Variants of an antibody Fv against phosphoenolpyruvate--glycerone phosphotransferase

The target was phosphoenolpyruvate--glycerone phosphotransferase from Chloroflexota: MISLLIVSHCHEIAEGVKELAAQMAQGELRIGAVGGIVDEMGKPILGTDATQILAALEELWTPDGVLILVDLGSAVLSTEMALELLPEEKRAGCLISNAPLVEGAVVAAVEASFGRSLVEVNRAAEEACQFPKVPREEM

The starting Fv, with its heavy (HC) and light (LC) chains each numbered sequentially, was: VH: QVQLVQSGAEVKKPGASVKVSCKAFGYWFFVLPTHWVRQAPGQGLEWVGWIIPGSGTTRYAQKFQGRVTMTRDTSISTAYMELSRLRSDDTAVYYCARNKPGGKWALGSWGQGTMVTVSS VL: DIQMTQSPSSVSASVGDRVTIACQASQYVSNKLNWYQQRPGKAPQLLIYKASTLQSGVPSRFSGSGSGTDFTLTINSLQPEDFATYYCQQGYSDPVTFGGGTKLEIK

Structure prediction before any mutation:
């Protein structure tokens, strides 16, 4: 079974998306959440931290792979940095999704909980952007 | 406000196929699995399978594997179940039902049922 | 597959009675146990989910309890509309499976 990692600039967004996705999964699915950093004074601020992402990837890693959901493009850069620090065999088993964060995480949680492969789960998650939430009569 | 509306009753001969539709209203059809459950006259509930409308991913109960096909058309929020090589013991009411969000696979909303009668 | 066993298969009771229906899973299902009510000629309706949480609109005379493998549906002070068939269902693992049902009849 693949694992999921939620990466957001905001800690509370990452944890909230993790909780929502976990509610949709059948059975047990490993989902991690990483988000936020601290400033020089130790205060929480928005941001992403490659060291935190690396630690989460190592904890979540399985031979079936890890799908990584991100909120914004700068989270991709931090995630790519974390992936460079993994051994090649583990790095090859990780995939950063182009899915919308919330919708993609929900779709991924359902698909992964039914034993779909890393590539199949990601394809389903990325397709979430094709379906409008608000029905409209327009081209 | 959640509603599932199924197609009308069908009468079929053995060996034929049937395709039942289930149109969804009042929720985001894409994400939540649509289940199919049947009930033979005087009998209990029997799970047939499910489909995740967004991806089209399916799971079928083993006894229906090879005879059932579940599909969907997301543009009209409609799920379909097709059962082939019908036998008289396939006579049943066929229900569609939706997963309840946050209910851990509870079937929160049900269609009205479609009676399928298989007789010679 | 996880087998779901309900008992009794039928019960006769009078309005005002307290009725208890048992459901046993062949394997651990945590609290992922749901109850449905089916009135004659109607589709099933979700009554209780997660073992003990009432679905919106369900009267408080219904209650569910249990975890793991052994679960109970209790109906306090039966009303005429409660005479129906009740099904348990596990939502813990694929495939989804139902109990055989319990028919509650007027005595």
């Amino acid at each position: 079974m693949i694992s999921l990692l939620i990466v957001s600039h905001c800690h509370e967004i990452a944890e909230g998306v993790k909780e929502l996705a976990a509610q949709m999964a059948q059975g047990e699915l490993r989902i991690g959440a990483v988000g936020g950093i601290v400033d020089e004074m130790g205060k929480p601020i928005l941001g992403t931290d490659a060291t935190q992402i690396l630690a989460a990837l190592e904890e979540l890693w399985t031979p079936d792979g890890v799908l990584i959901l991100v909120d914004l493009g700068s989270a991709v850069l931090s995630t790519e940095m974390a992936l460079e620090l993994l051994p090649e065999e583990k790095r090859a088993g990780c995939l950063i999704s182009n899915a919308p964060l919330v919708e993609g995480a929900v779709v991924a949680a359902v698909e992964a909980s039914f034993g779909r492969s890393l590539v199949e789960v990601n394809r389903a998650a990325e397709e979430a952007c094709q379906f409008p939430k608000v029905p409209r009569e327009e081209m | 406000q959640v509603q599932l509306v199924q197609s009308g009753a069908e009468v079929k001969k053995p060996g034929a196929s049937v395709k039942v539709s289930c149109k969804a209203f009042g929720y985001w059809f894409f994400v939540l699995p649509t289940h199919w459950v049947r009930q033979a006259p005087g009998q209990g509930l029997e799970w047939v399978g499910w489909i995740i409308p967004g991806s089209g991913t399916t799971r079928y109960a083993q006894k229906f594997q090879g005879r059932v096909t579940m599909t969907r058309d997301t543009s009209i929020s409609t799920a379909y179940m097709e059962l082939s090589r019908l036998r008289s013991d396939d006579t049943a009411v066929y229900y569609c039902a939706r997963n309840k969000p946050g209910g851990k696979w509870a079937l929160g909303s049900w269609g009205q049922g479609t009676m399928v009668t298989v007789s010679s | 597959d996880i087998q779901m066993t309900q008992s009794p298969s039928s019960v006769s009771a009078s309005v005002g009675d307290r009725v208890t229906i048992a459901c046993q899973a062949s394997q651990y299902v945590s609290n992922k146990l749901n109850w449905y009510q089916q009135r004659p000629g109607k589709a099933p309706q979700l009554l209780i989910y997660k073992a003990s949480t009432l679905q919106s609109g369900v009267p408080s005379r219904f209650s569910g309890s249990g975890s793991g493998t052994d679960f109970t549906l209790t109906i306090n002070s039966l009303q005429p509309e409660d005479f129906a068939t009740y099904y348990c269902q596990q939502g813990y693992s694929d495939p989804v499976t139902f109990g055989g049902g319990t028919k509650l009849e007027i005595k």

All structures and binding outcomes described here were predicted by computer, and none was measured in an experiment.

1. HC p.Ser55Tyr was disfavored by the calculation relative to the starting Fv, which served as the template. It replaced a small hydroxyl side chain in CDR-H2 with a bulky phenol. Neither Fv could be placed reliably on the target, so contacts offered no explanation.

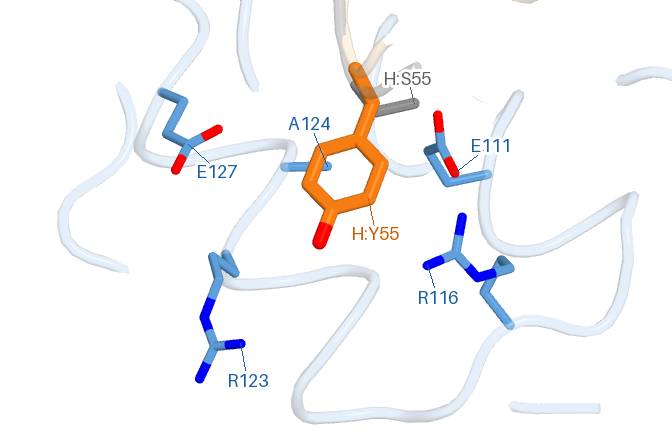
HC p.Ser55Tyr is shown with the old side chain in gray, the new one in orange, and target residues including Glu111, Arg116 and Glu127 in blue. Only one of the repeated predictions is pictured each time, with dashes for its possible hydrogen bonds; the text goes by what most predictions agree on, which may be fewer bonds.

2. With HC p.Ile52Asp, predicted binding was weaker. This CDR-H2 change exchanged a hydrophobic side chain for a negative charge. Either the lost nonpolar surface or the charge could have mattered, but the binding geometry was uncertain.

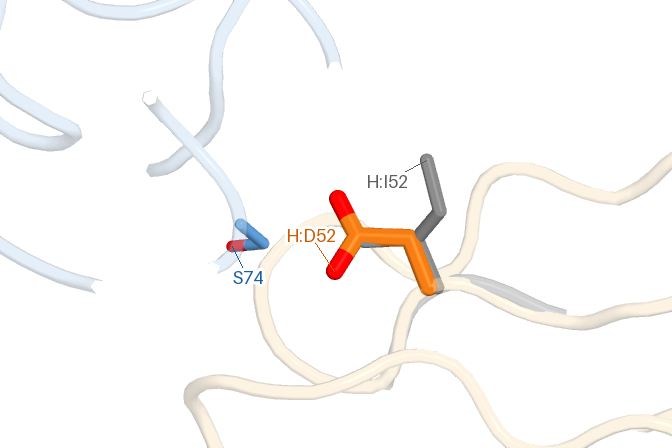
HC p.Ile52Asp appears with target Ser74, the template overlaid on the variant's pose.

3. HC p.Trp105Leu/LC p.Asp94Leu left predicted binding about the same. Leucine replaced both a large aromatic residue in CDR-H3 and an acidic one in CDR-L3. Without a dependable complex, two neutral changes could not be distinguished from two that cancelled, and neither was kept.

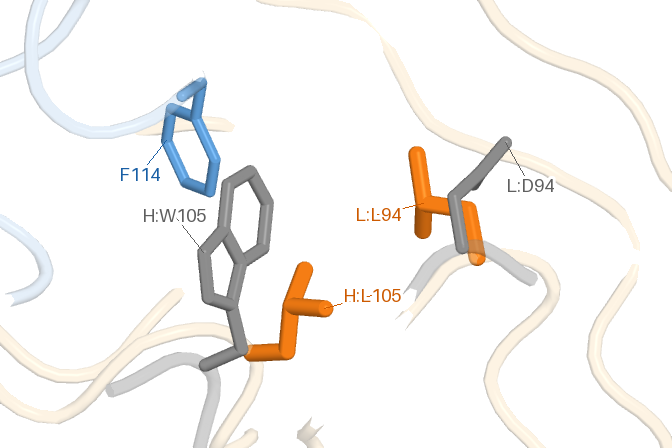
HC p.Trp105Leu/LC p.Asp94Leu appears with target Phe114, the template overlaid on the variant's pose.

4. LC p.Asp94Met was predicted to be harmful. A flexible, nonpolar side chain took the place of the CDR-L3 carboxylate, but the model was too uncertain to show whether either reached the target.

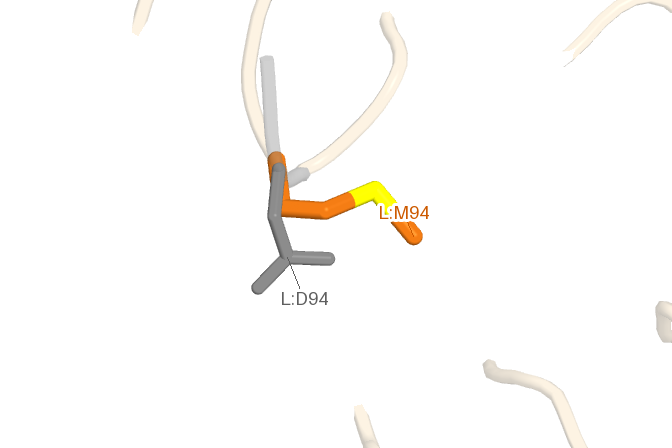
LC p.Asp94Met is shown with the template overlaid on the variant's pose and no target residue close enough to draw.

5. The HC p.Gly102Lys variant was expected to be a weaker binder. Lysine added bulk and charge to CDR-H3 and may have restricted a backbone shape open to glycine, although no trustworthy contacts supported that inference.

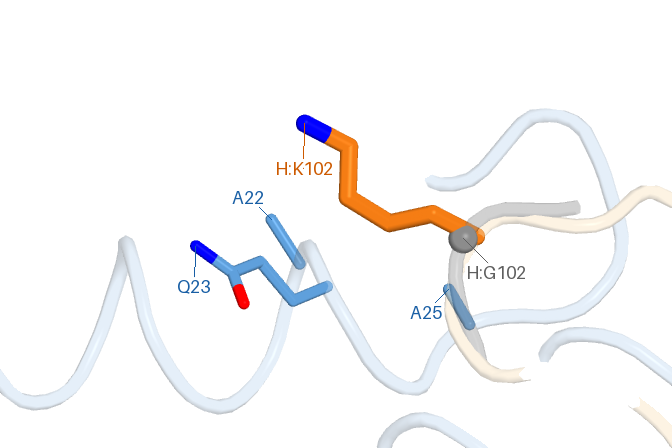
HC p.Gly102Lys appears with target Ala22, Gln23 and Ala25, the template overlaid on the variant's pose.

6. The calculation disfavored LC p.Asp94His. Both a polar ring and a nonpolar chain had now fared worse than aspartate as single changes at this CDR-L3 site. Loss of the negative charge was a possible common cause, but the complex remained poorly defined.

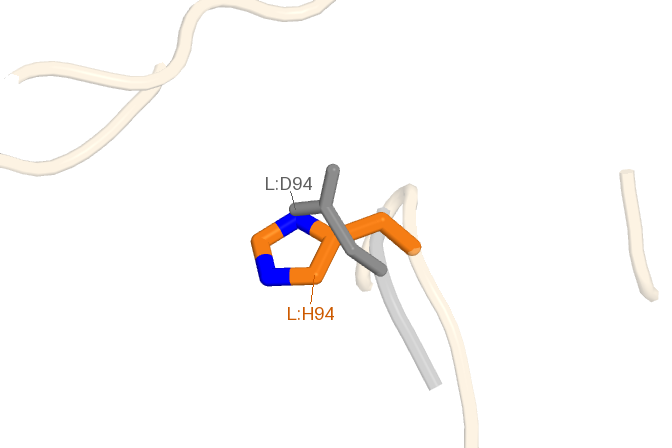
LC p.Asp94His is shown with the template superposed on the variant's pose and no target residue within drawing range.

7. HC p.Phe30Glu weakened predicted binding. An aromatic ring in CDR-H1 gave way to a carboxylate, which is costly to bury. With the Fv's placement unresolved, that cost was only a possible reason.

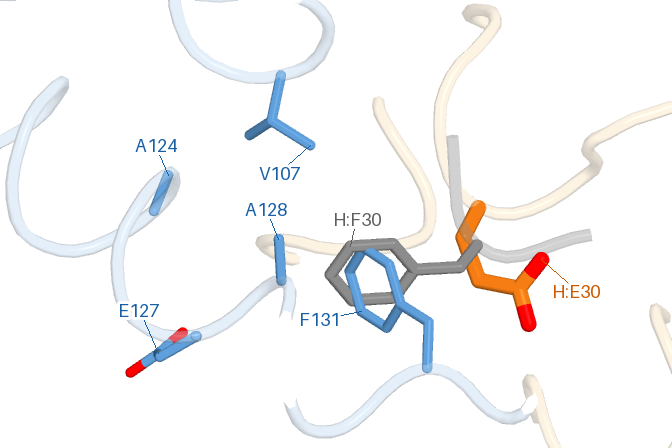
HC p.Phe30Glu is drawn with target residues including Val107, Glu127 and Phe131.

8. HC p.Leu32Ala/p.Ser55His was predicted to be harmful. It trimmed a hydrophobic side chain in CDR-H1 and enlarged a polar one in CDR-H2. No reliable interface emerged, and the loss could not be assigned to either change.

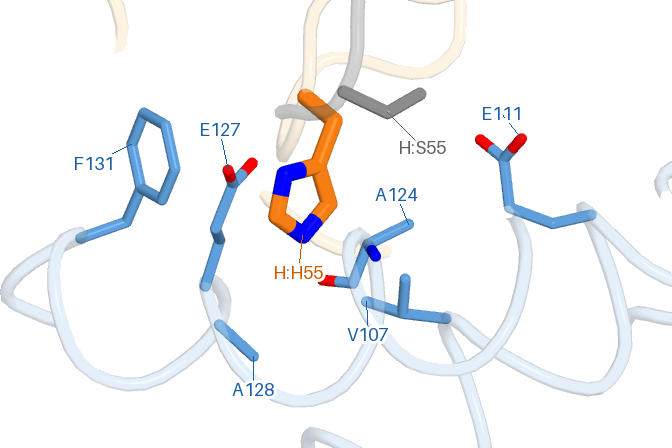
HC p.Ser55His is drawn with target residues including Glu111, Glu127 and Phe131.

9. For HC p.Ser55Tyr/p.Lys104Asn, predicted binding was weaker. The CDR-H2 tyrosine had already been disfavored alone, and removing a positive charge from CDR-H3 did not rescue it. The contacts were uncertain, as was the asparagine's own effect.

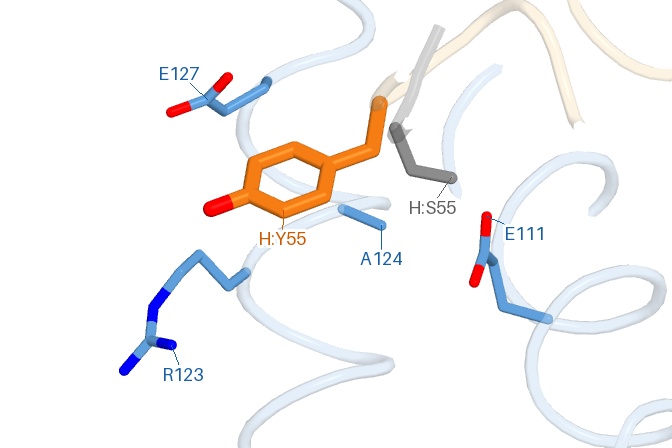
HC p.Ser55Tyr is drawn with target Glu111, Arg123, Ala124 and Glu127.

10. HC p.Gly54Ile was predicted to be harmless but brought no gain. CDR-H2 apparently tolerated a branched side chain in place of glycine, although the model did not establish how the loop met the target.

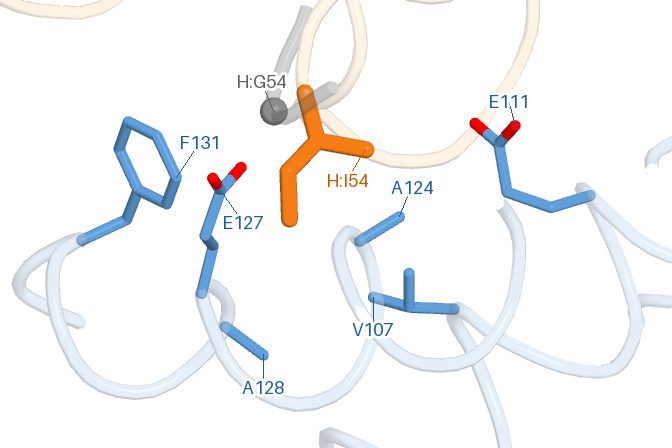
HC p.Gly54Ile is shown with target residues including Val107, Glu111 and Ala124.

11. HC p.Ile52Arg made little difference to predicted binding, and the starting Fv remained the template. Unlike aspartate at this CDR-H2 site, arginine offered a long aliphatic stem and a positive charge. Either might explain the tolerance, but there was no dependable geometry to check.

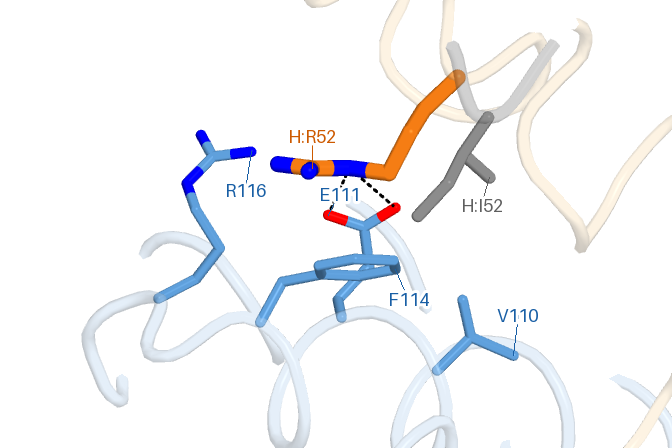
HC p.Ile52Arg is shown with target Val110, Glu111, Phe114 and Arg116.

12. With HC p.Phe30Pro/p.Trp105Met, predicted binding was far stronger, and the variant became the template. Where the starting Fv had no well-defined position, HC Pro30 in CDR-H1 now rested against target Phe131, and HC Met105 in CDR-H3 lay against target Phe114. Both offered nonpolar surface to an aromatic ring with less bulk than before, and proline may also have steadied its loop. Neither change was tested alone, so the credit belonged to the pair.

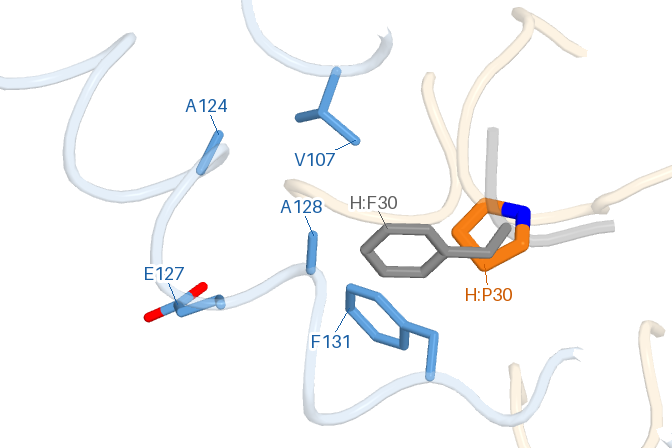
HC p.Phe30Pro appears with target residues including Val107, Ala128 and Phe131.

13. HC p.Lys104His was about neutral in the calculation and was not carried forward. Both lysine and histidine at this CDR-H3 position touched Gly27 in a target loop, suggesting that the contact needed neither lysine's length nor its full charge.

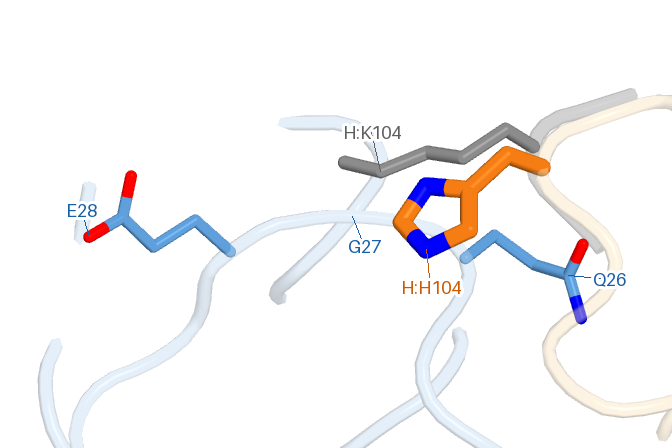
HC p.Lys104His appears with target Gln26, Gly27 and Glu28.

14. HC p.Trp50Phe was favored by the calculation and joined the template. The smaller CDR-H2 ring kept the aromatic contact that tryptophan had made with target Phe114. Elsewhere, HC Arg59 gained a hydrogen bond to the backbone of that same residue, while HC Trp28 lost contact with target Ala128. The reduced bulk may have let CDR-H2 settle more closely around target Phe114.

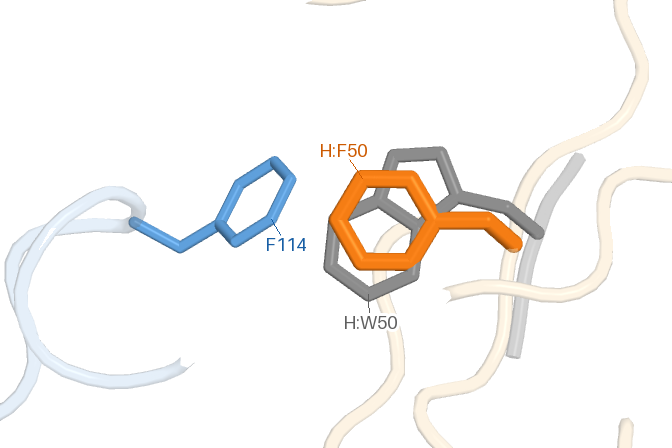
HC p.Trp50Phe is drawn with target Phe114.

15. The HC p.Met105Gly variant was expected to be a stronger binder and became the template. Methionine's contact with target Phe114 gave way to a hydrogen bond between the glycine backbone and target Gln26. HC Asn99 also came against that glutamine, HC Lys104 gained a hydrogen bond to the backbone of target Ala22, and HC Pro33 met target Val110, while HC Val31 lost touch with target Met24. Removing the side chain plausibly gave CDR-H3 the room or flexibility to engage these polar groups, outweighing the lost packing.

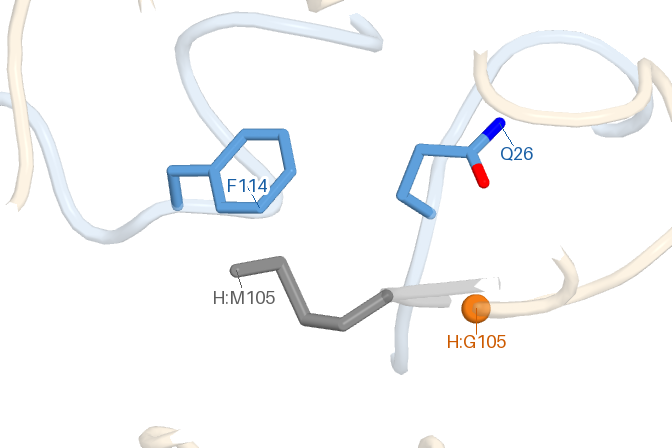
HC p.Met105Gly is drawn with target Gln26 and Phe114.

16. HC p.Val31Tyr made predicted binding far weaker and was not kept. Like valine, the CDR-H1 tyrosine lay against Val106 and Val107 on a target helix, but HC Trp28 lost its contact with target Lys133. The large phenol may have fitted this hydrophobic patch poorly and disturbed the loop, although the contacts alone did not explain so large a drop.

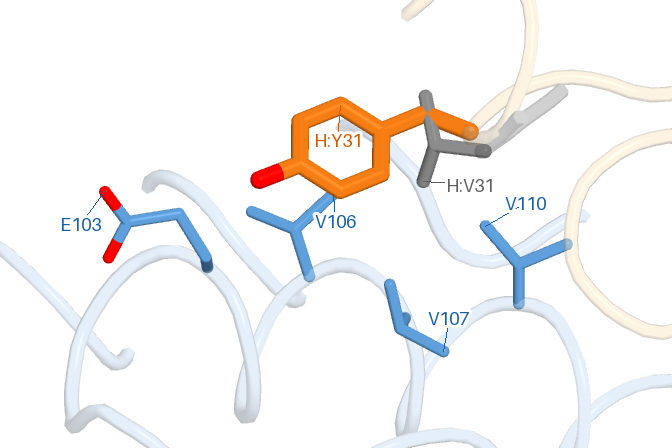
HC p.Val31Tyr is shown with target Glu103, Val106, Val107 and Val110.

The best design overall was variant 15, carrying HC p.Phe30Pro/p.Trp50Phe/p.Trp105Gly relative to the start. Its interface was modelled with confidence, and its predicted binding was far stronger than that of the starting Fv.

Its sequence was: VH: QVQLVQSGAEVKKPGASVKVSCKAFGYWFPVLPTHWVRQAPGQGLEWVGFIIPGSGTTRYAQKFQGRVTMTRDTSISTAYMELSRLRSDDTAVYYCARNKPGGKGALGSWGQGTMVTVSS VL: DIQMTQSPSSVSASVGDRVTIACQASQYVSNKLNWYQQRPGKAPQLLIYKASTLQSGVPSRFSGSGSGTDFTLTINSLQPEDFATYYCQQGYSDPVTFGGGTKLEIK

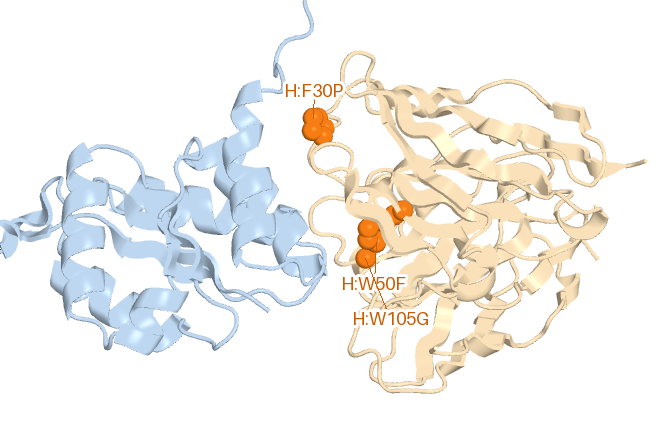
The whole final complex is shown with the target in pale blue, the Fv in pale orange, and side chains that differ from the start as orange spheres.

Against this target, the predictions favored a heavy chain that covered a largely hydrophobic surface with well-fitted nonpolar side chains. In CDR-H1, HC Trp28 spanned target Glu103, Val107, Phe131 and Lys133, and HC Pro30 joined framework HC Thr74 against target Phe131. Compact HC Val31 met target Val106 and Val107, while HC Leu32 and Pro101 covered target Met24. HC Pro33, Phe50, Ile52 and Arg59 gathered around target Phe114, with phenylalanine preferred to tryptophan at HC position 50.

Around this core, the favored design supplied hydrogen bonds. The small hydroxyl residues HC Ser55 and Thr57 bonded to target Glu111, the threonine also to target Arg116, and HC Arg59 to the backbone of target Phe114. In CDR-H3, HC Gly102 and Lys104 engaged the target backbone at Ala22, Gln23 and Ala25, while HC Asn99 and the backbone of HC Gly105 bonded to target Gln26.

The predictions argued most strongly against tyrosine at HC position 31, and they preferred glycine to methionine at HC position 105. They also disfavored acidic residues at HC positions 30 and 52, tyrosine at HC position 55, lysine at HC position 102, and methionine or histidine in place of LC Asp94, although those comparisons came from poorly defined complexes.